# A nanobody against archaeal prefoldin subunit beta

The target is the beta subunit of archaeal prefoldin, a chaperone that holds unfolded proteins with long coiled coils. The binding site lies on its helices, where exposed hydrophobic side chains sit among arginines and glutamines.

Target sequence: MTEELPPQLQHQILQLQQIQQQLELLTIRRRQLEGELKETERAISELEKLEPNTVVYKFIGAILAQVNKDKLVEELKDKKETLEMQIKVVQRQEERTRSQLKELRDKIQQALAKRGSKVAG

Starting nanobody: QVQLVESGGGLVQAGGSLRLSCAASRSILSNYVVGWYRQAPGKQRELVADIDSDGNTFYADSVKGRFTIARDNAKNTAYLQMNSLKPEDTAVYYCNATALYSPSGSLWGQGTQVTVSS

Predicted complex (target, then binder):
Amino acid sequence: MTEELPPQLQHQILQLQQIQQQLELLTIRRRQLEGELKETERAISELEKLEPNTVVYKFIGAILAQVNKDKLVEELKDKKETLEMQIKVVQRQEERTRSQLKELRDKIQQALAKRGSKVAG
Amino acid sequence: QVQLVESGGGLVQAGGSLRLSCAASRSILSNYVVGWYRQAPGKQRELVADIDSDGNTFYADSVKGRFTIARDNAKNTAYLQMNSLKPEDTAVYYCNATALYSPSGSLWGQGTQVTVSS
């Protein structure tokens, strides 16, 4: 036996699947940003342990170029700040998406429960 | 390439209003959160408000009820309406667009000065 759901409920179930996908992508994005932040923090920490005159290098595309250590630390601290802001933006979006997901699940469950109690009229 | 240009800053008396604009050189992308940040001298940059592509908004507690963020996708522009301004709102205001799903992710404008005199 195949029982067809009302078109409105079918649409809501498709919306639920879409929101679940969006949440997964946001979680992946946040974790990517957190990984970049951790690597940036590690680089800052290691550079700050070096003697003032230590030669350091940076990749510029395919080229490895000598750079000033203090300027590199400053650049990495700016990158860290930007990553922290990006992480907060993605985190807020994750929280909103989780709330939307919960609300839609509750609506679908309620609609399924009402379907069994409707009176033919 | 997307560039963000802020405008609408200036000097205003306390209690006054300003409307900031952030114009994008191309469509503000559908997966971007557009936000306003501010930085007073000697302080860290702080979030003021942002708006996602669906129109959902967030506001810092210090500006709730006074500031309204909006976006107009047809004009590739985001707006910050600032009412009931206080001297504490004095700062450089920056527009930001942050991608939710792309590693290249975040664009900043050059900033516009807002000064609120007592």
């Amino acid at each position: 036996m195949t029982e067809e759901l009302p078109p409105q409920l079918q649409h809501q179930i498709l919306q639920l699947q879409q929101i679940q996908q969006q949440l997964e992508l946001l979680t992946i994005r946040r974790r990517q940003l957190e990984g970049e932040l951790k690597e940036t923090e590690r680089a800052i920490s290691e550079l700050e342990k070096l003697e003032p005159n230590t030669v350091v290098y940076k990749f510029i595309g395919a080229i490895l170029a000598q750079v000033n250590k203090d300027k590199l630390v400053e650049e990495l601290k700016d990158k860290k700040e930007t990553l922290e802001m990006q992480i907060k933006v993605v985190q807020r979006q994750e929280e909103r998406t989780r709330s939307q997901l919960k609300e839609l699940r509750d609506k679908i469950q309620q609609a399924l429960a009402k379907r069994g109690s409707k009176v033919a009229g | 390439q997307v560039q963000l240009v802020e405008s609408g800053g200036g000097l205003v008396q306390a209690g006054g209003s300003l409307r900031l604009s952030c114009a994008a050189s191309r469509s503000i992308l559908s997966n971007y959160v557009v936000g306003w940040y501010r930085q007073a001298p000697g302080k860290q940059r702080e979030l003021v408000a942002d708006i996602d592509s669906d129109g959902n908004t967030f506001y810092a507690d210090s500006v709730k009820g006074r500031f309204t963020i909006a976006r107009d996708n047809a004009k590739n522009t985001a707006y910050l309406q600032m009412n009931s301004l206080k001297p504490e709102d004095t700062a450089v205001y920056y527009c930001n667009a942050t991608a939710l799903y792309s590693p290249s992710g975040s664009l900043w404008g050059q900033g516009t000065q807002v000064t609120v005199s007592s």

The structures here are computed, so every effect on binding is a prediction rather than a measurement. Numbering runs sequentially along each chain and follows no antibody scheme. Each mutant is made from, and compared with, the working design, meaning the best so far. All swaps are in the binder.

## CDR3 and CDR1 along the helices

L100Q, in CDR3, leaves predicted affinity about level. The leucine rests against target L26 and Q93, whereas the glutamine, in a shifted pose, hydrogen-bonds through its backbone to target Q22. New contacts, including framework Q44 with target K88, may offset the lost packing.

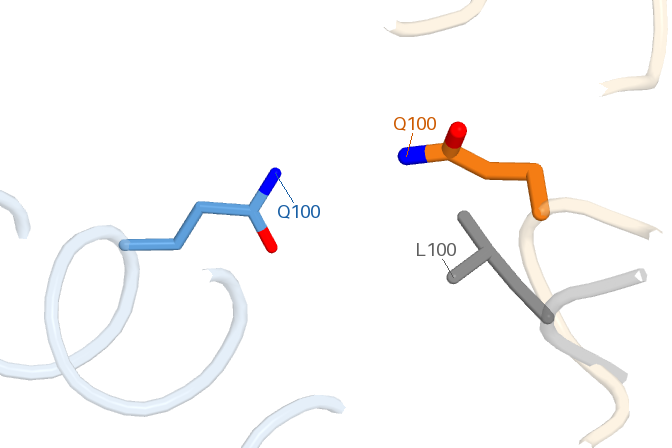
L100Q near target Q100, with the old binder overlaid on the new pose; close-ups show old side chains in gray, new ones in orange and target residues in blue. Each close-up shows one of several predicted models, with close polar atoms joined by dashes; the description keeps to bonds found in a majority of the models.

With V33L, in CDR1, predicted affinity falls. The valine sits against target V89, and the leucine mutant cannot be placed reliably. The spot may be too tight for a longer side chain.

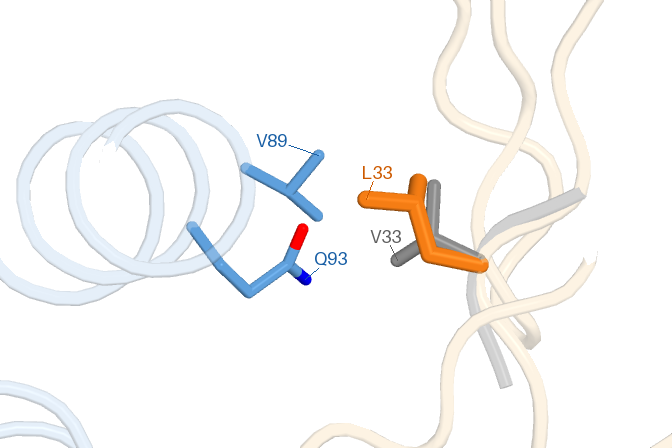
V33L overlaid on the earlier pose, beside target V89 and Q93.

S102E, in CDR3, makes no real difference to the prediction. Serine and glutamate both hydrogen-bond to target R29 through the backbone, and the added charge finds no salt bridge.

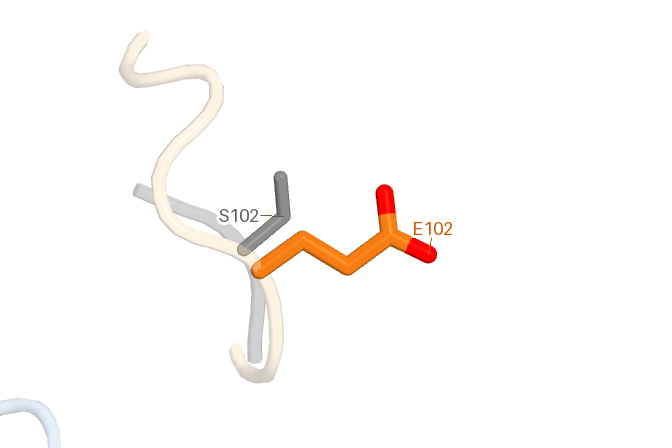
S102E, with no target residue close enough to draw.

The CDR3 pair S102Y/P103W comes out behind in the prediction. Position 102 keeps its backbone bond to target R29. Where the proline only grazed R29, the tryptophan lies against target Q32 and E36. These contacts do not explain the loss, though removing proline may loosen the loop.

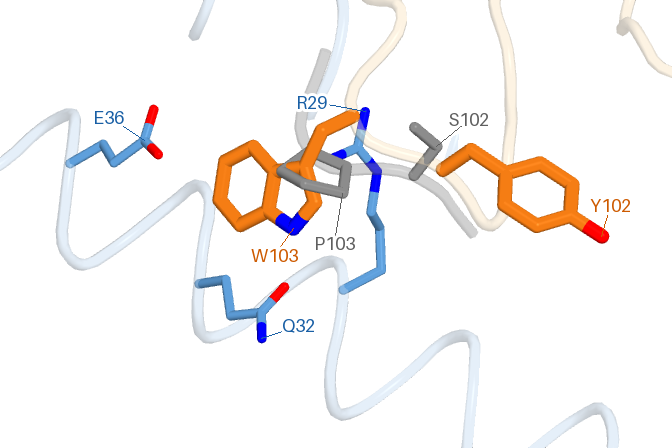
S102Y/P103W with target R29, Q32 and E36.

Predicted affinity falls with L100G. Packing against target L26 and Q93 gives way to a backbone hydrogen bond to Q93. The pose shifts, and binder S102 loses its bond to target R29. Since glutamine is tolerated here, the cost plausibly comes from having no side chain to fill space or restrain CDR3.

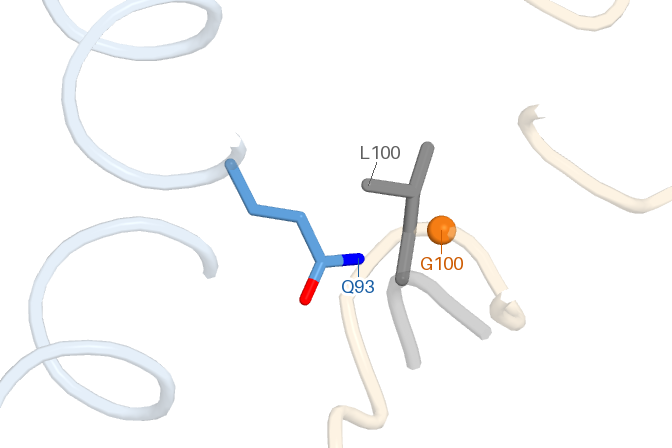
L100G near target Q93, with the old binder overlaid on the new pose.

Predicted affinity rises with S102R/S106N, both in CDR3, and this becomes the working design. The backbone bond at 102 moves from target R29 to Q86. N106 settles against target T82 and M85, where serine only brushed Q86. Binder A99 adds a backbone bond to Q86, L100 leaves target L26 and Q93, and framework Y37 and L47 engage target R92. A better-seated loop may explain the gain, but neither swap can be credited alone.

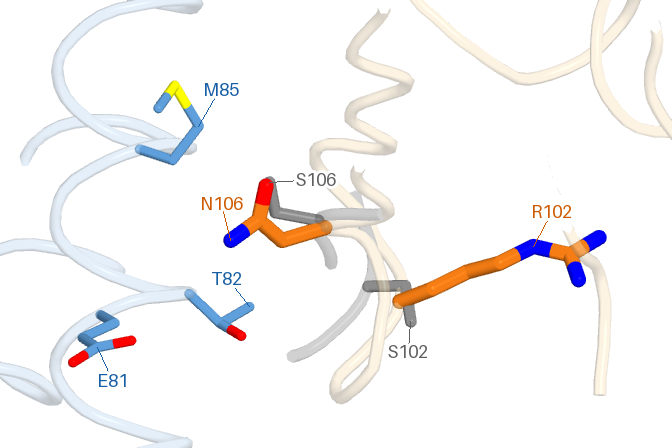
S102R/S106N with target E81, T82 and M85, the old binder overlaid on the new pose.

## CDR2 at the arginines, with swaps in CDR3

N56Q, in CDR2, leaves the prediction essentially unchanged. The asparagine already leans on target R96 and hydrogen-bonds to target Q100. Glutamine keeps both and adds a hydrogen bond to R96, which may be worth little where water competes.

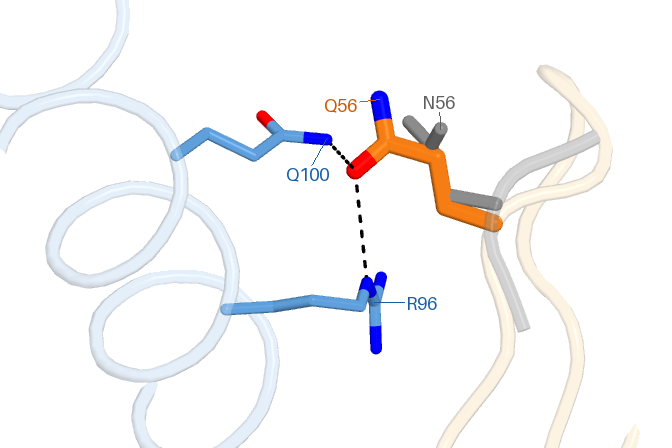
N56Q with target R96 and Q100.

D52W/D54T, also in CDR2, comes out behind in the prediction. D52 forms a salt bridge with target R96, which the tryptophan trades for packing against target Q93. Neither residue at 54 touches the target steadily. The lost charge pair is a likely cause, though the swaps are not separated.

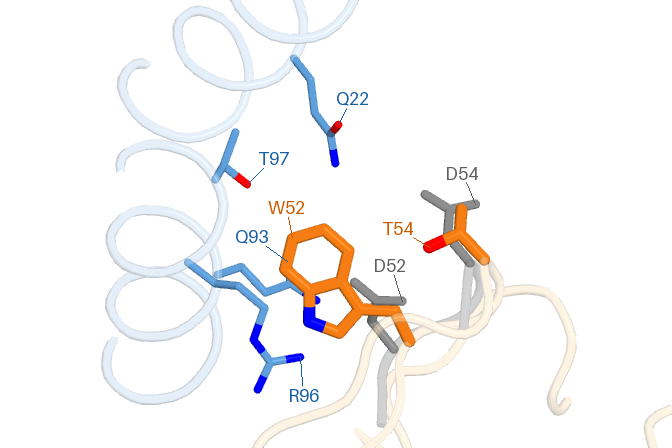
D52W/D54T with target Q22, Q93, R96 and T97.

For F58W/G105A, predicted affinity falls. Either ring at CDR2 position 58 lies against target R92. In CDR3, the glycine skims target T82 and Q86, while alanine makes no lasting contact. Binder Y37 loses its bond to R92, and T98 and A99 let go of Q86, suggesting that added bulk at one site or both unseats the loop.

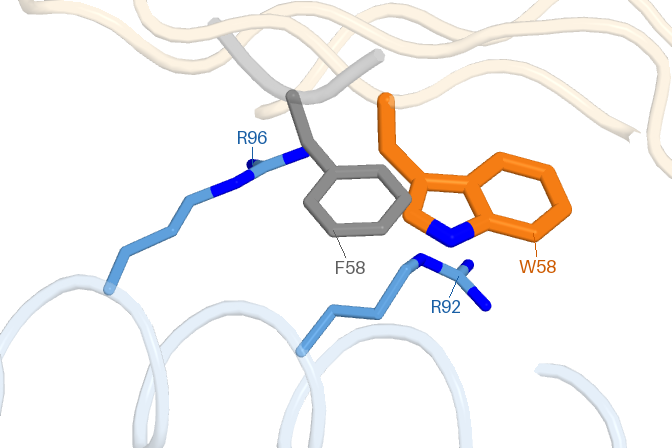
F58W with target R92 and R96.

N56T/G105V sends predicted affinity sharply down. No dependable pose emerges to compare with N56's contacts to target R96 and Q100, or G105's light touch on T82 and Q86. Valine may not fit a turn suited to glycine, but the threonine could also contribute.

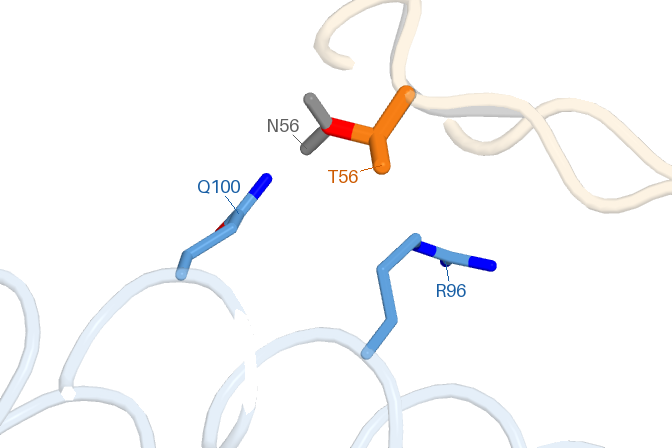
N56T overlaid on the earlier pose, beside target R96 and Q100.

F58Y/A99I finishes far behind in the prediction. The tyrosine stays against target R92, but the backbone bond at CDR3 position 99 switches from target Q86 to R29. Binder T98 also leaves Q86, and Y37 and L47 leave R92. Bulkier side chains may again displace the loop, with neither swap isolated.

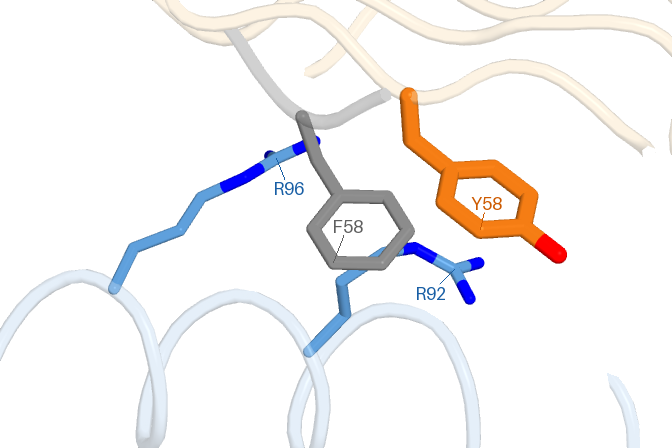
F58Y with target R92 and R96.

## The hydrophobic stretch from target M85 to V90

With L100W, predicted affinity falls steeply. The leucine now nestles among target Q86, V89 and V90, with its backbone bonded to target R29. The tryptophan mutant has no trustworthy pose, probably because its ring is too large for that space.

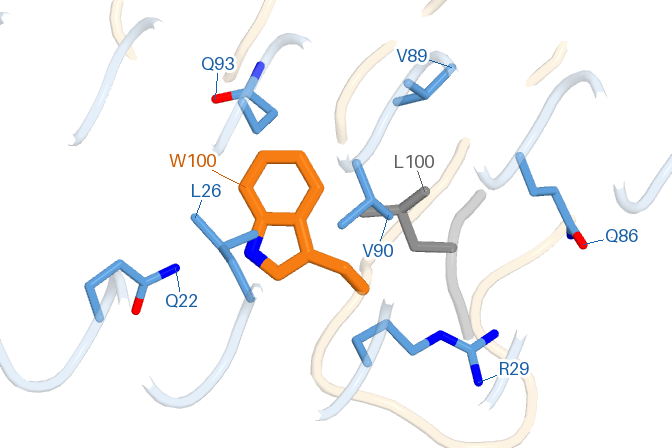
L100W with target Q22, L26, R29, Q86, V89, V90 and Q93.

T98L, in CDR3, comes out ahead in the prediction and becomes the working design. Threonine touches target M85, Q86 and V89, and leucine keeps to M85 and Q86. Binder N106 gains a hydrogen bond to target T82, while Y37 and L47 lose R92, and D50 loses a salt bridge to target R96. A wholly nonpolar side chain probably suits the methionine well enough to outweigh those losses.

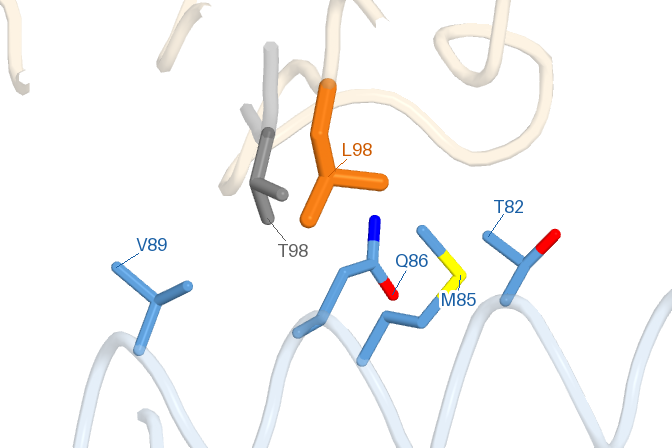
T98L with target T82, M85, Q86 and V89.

## CDR1 and CDR2 from target V89 to Q100

Predicted affinity holds steady with N56Y. Like the asparagine, the tyrosine rests on target R96, and it adds a hydrogen bond to target Q100. As with glutamine, an extra bond at this edge appears to buy little.

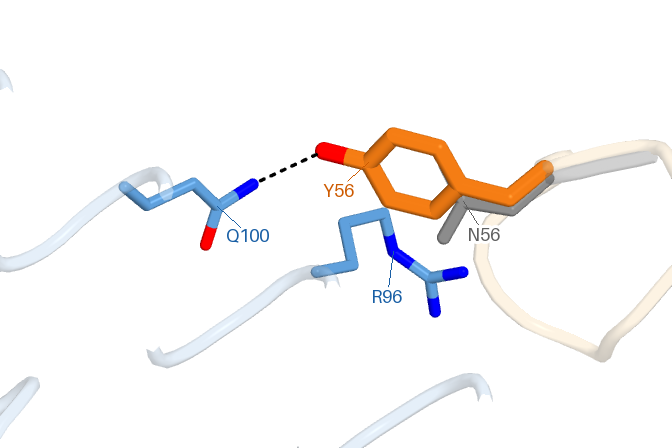
N56Y with target R96 and Q100.

V33T/F58D brings a large fall in predicted affinity. The threonine keeps valine's contact with target V89 and hydrogen-bonds to target Q93. The aspartate stays against target R92 and adds a salt bridge to it. Yet the pose shifts, pulling binder L98 off target M85 and Q86 and breaking A99's bond to Q86. The new polar contacts apparently cannot make up for that.

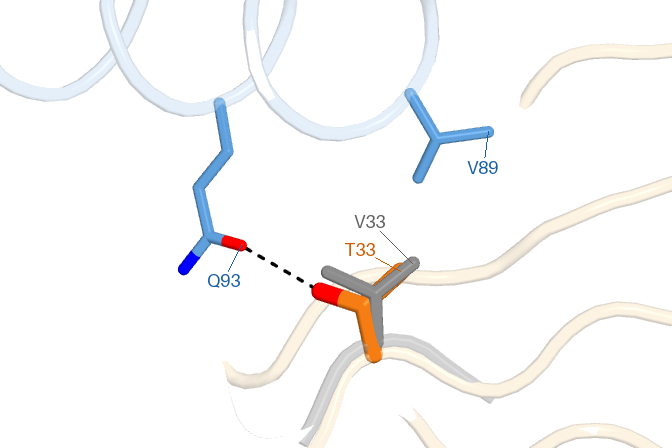
V33T with target V89 and Q93, the old binder overlaid on the new pose.

## CDR3 around target Q86, with swaps in CDR2

L98Y/R102Q lands far behind in the prediction. The binder takes a different pose, with the tyrosine leaving target M85 and Q86 to lie against Q93 and hydrogen-bond to its backbone and to target T97. Position 102 gives up its backbone bond to Q86 and scarcely reaches target Q22. Losing the hold around Q86 probably matters, whichever swap causes it.

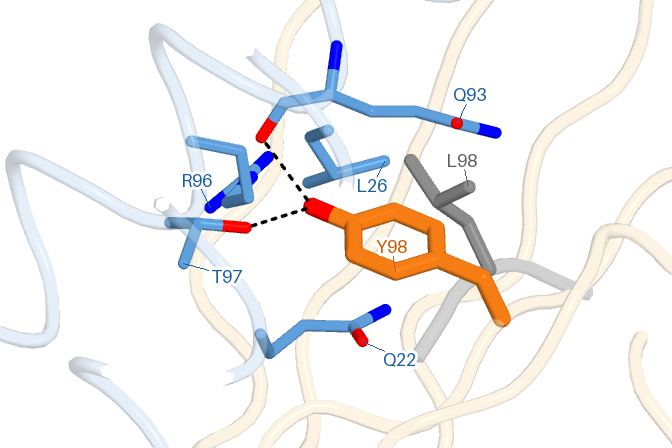
L98Y with target Q22, L26, Q93, R96 and T97, the old binder overlaid on the new pose.

Predicted affinity falls with D52F/L100M. The phenylalanine replaces the salt bridge to target R96 with packing on target V89 and Q93, and binder V33 loses V89. Methionine keeps leucine's contacts except target V90. The result resembles the earlier aromatic swap at 52, although the methionine may share responsibility.

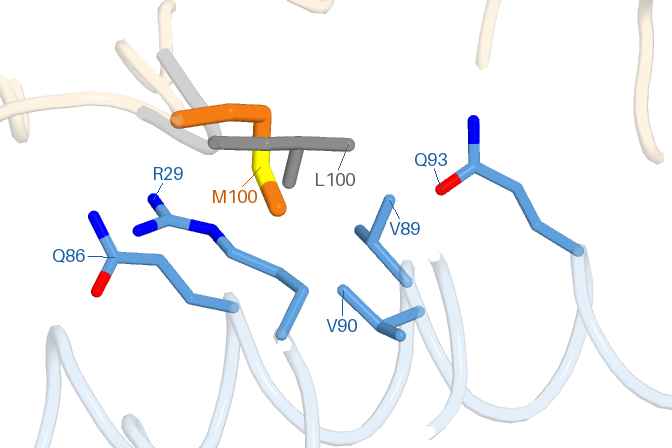
L100M with target R29, Q86, V89, V90 and Q93.

The prediction puts the CDR3 pair Y101L/N106H far behind. Position 101 moves from target R29 to L25 and L26. The histidine still touches target T82 but loses M85, and hydrogen-bonds to Q86 instead of T82. In the shifted pose, binder L98 leaves M85, and A99 and L100 leave Q86, which likely outweighs the new hydrophobic contacts.

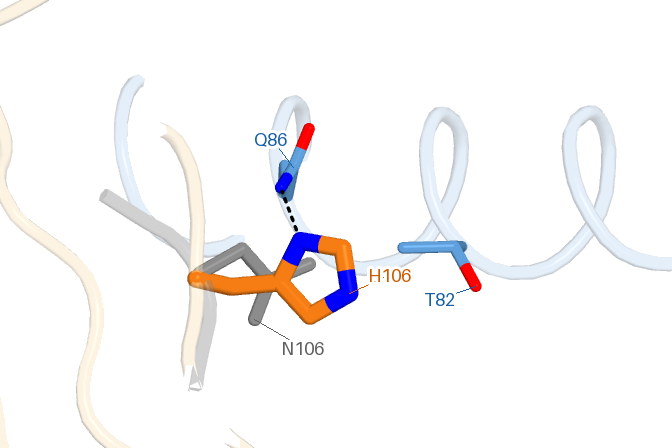
N106H with target T82 and Q86, the old binder overlaid on the new pose.

Under D50H/N106D, predicted affinity falls a long way. In CDR2, histidine exchanges the salt bridge with target R92 for contact with V89. The aspartate at 106 abandons target T82 and M85 to hydrogen-bond with Q86. The pose shifts, binder L98 loses M85 and A99 loses Q86. Either swap could be responsible, since each removes an apparent anchor.

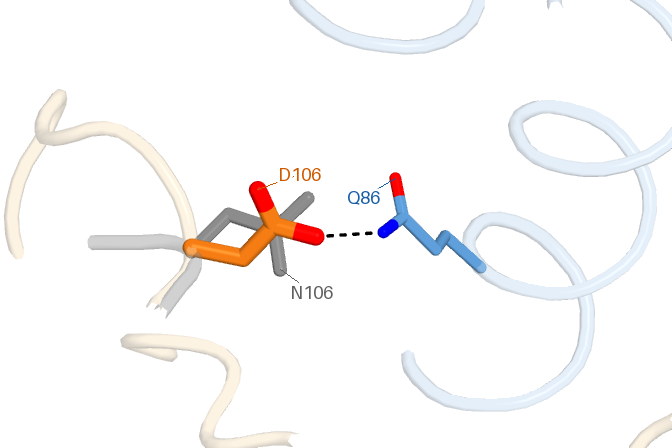
N106D with target Q86, the old binder overlaid on the new pose.

## The whole interface

The best design carries T98L/S102R/S106N. It comes out far ahead of the start in the prediction, with a confidently modelled interface.

Final nanobody: QVQLVESGGGLVQAGGSLRLSCAASRSILSNYVVGWYRQAPGKQRELVADIDSDGNTFYADSVKGRFTIARDNAKNTAYLQMNSLKPEDTAVYYCNALALYRPSGNLWGQGTQVTVSS

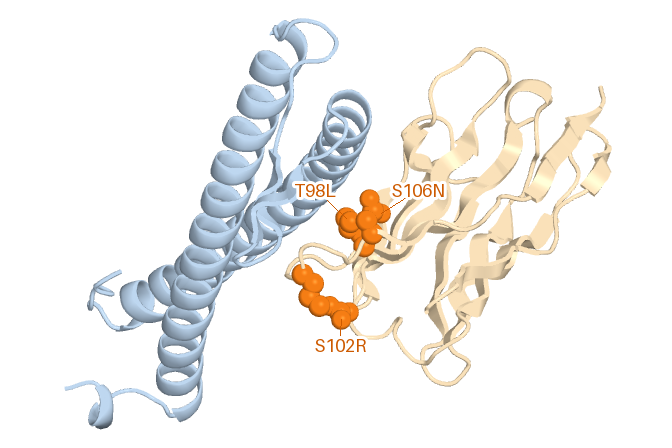
The final complex, with the target pale blue, the binder pale orange and side chains that differ from the start as orange spheres.

The predictions favor a CDR3 seated around target M85 and Q86. That means leucine at binder 98, a mid-sized hydrophobic residue at 100 against target V89 and V90, and asparagine at 106 against target T82. Binder A99 and R102 bond to Q86 through their backbones, so loop shape probably matters as much as side-chain chemistry. Binder L100 and Y101 engage target R29, while framework Y37 and W108 cover M85.

Around this core, the models favor charge pairs: binder D50 with target R92, D52 with R96, and framework R45 with target E81. Valine suits binder position 33 and phenylalanine suits 58, while 56 accepts asparagine, glutamine or tyrosine.

The predictions argue against leucine at 33 and against glycine or tryptophan at 100. On the weaker evidence of paired swaps, they also disfavor enlarging A99 or G105, replacing D50, D52 or N106, and adding polar contacts at the expense of the hold on target M85 and Q86.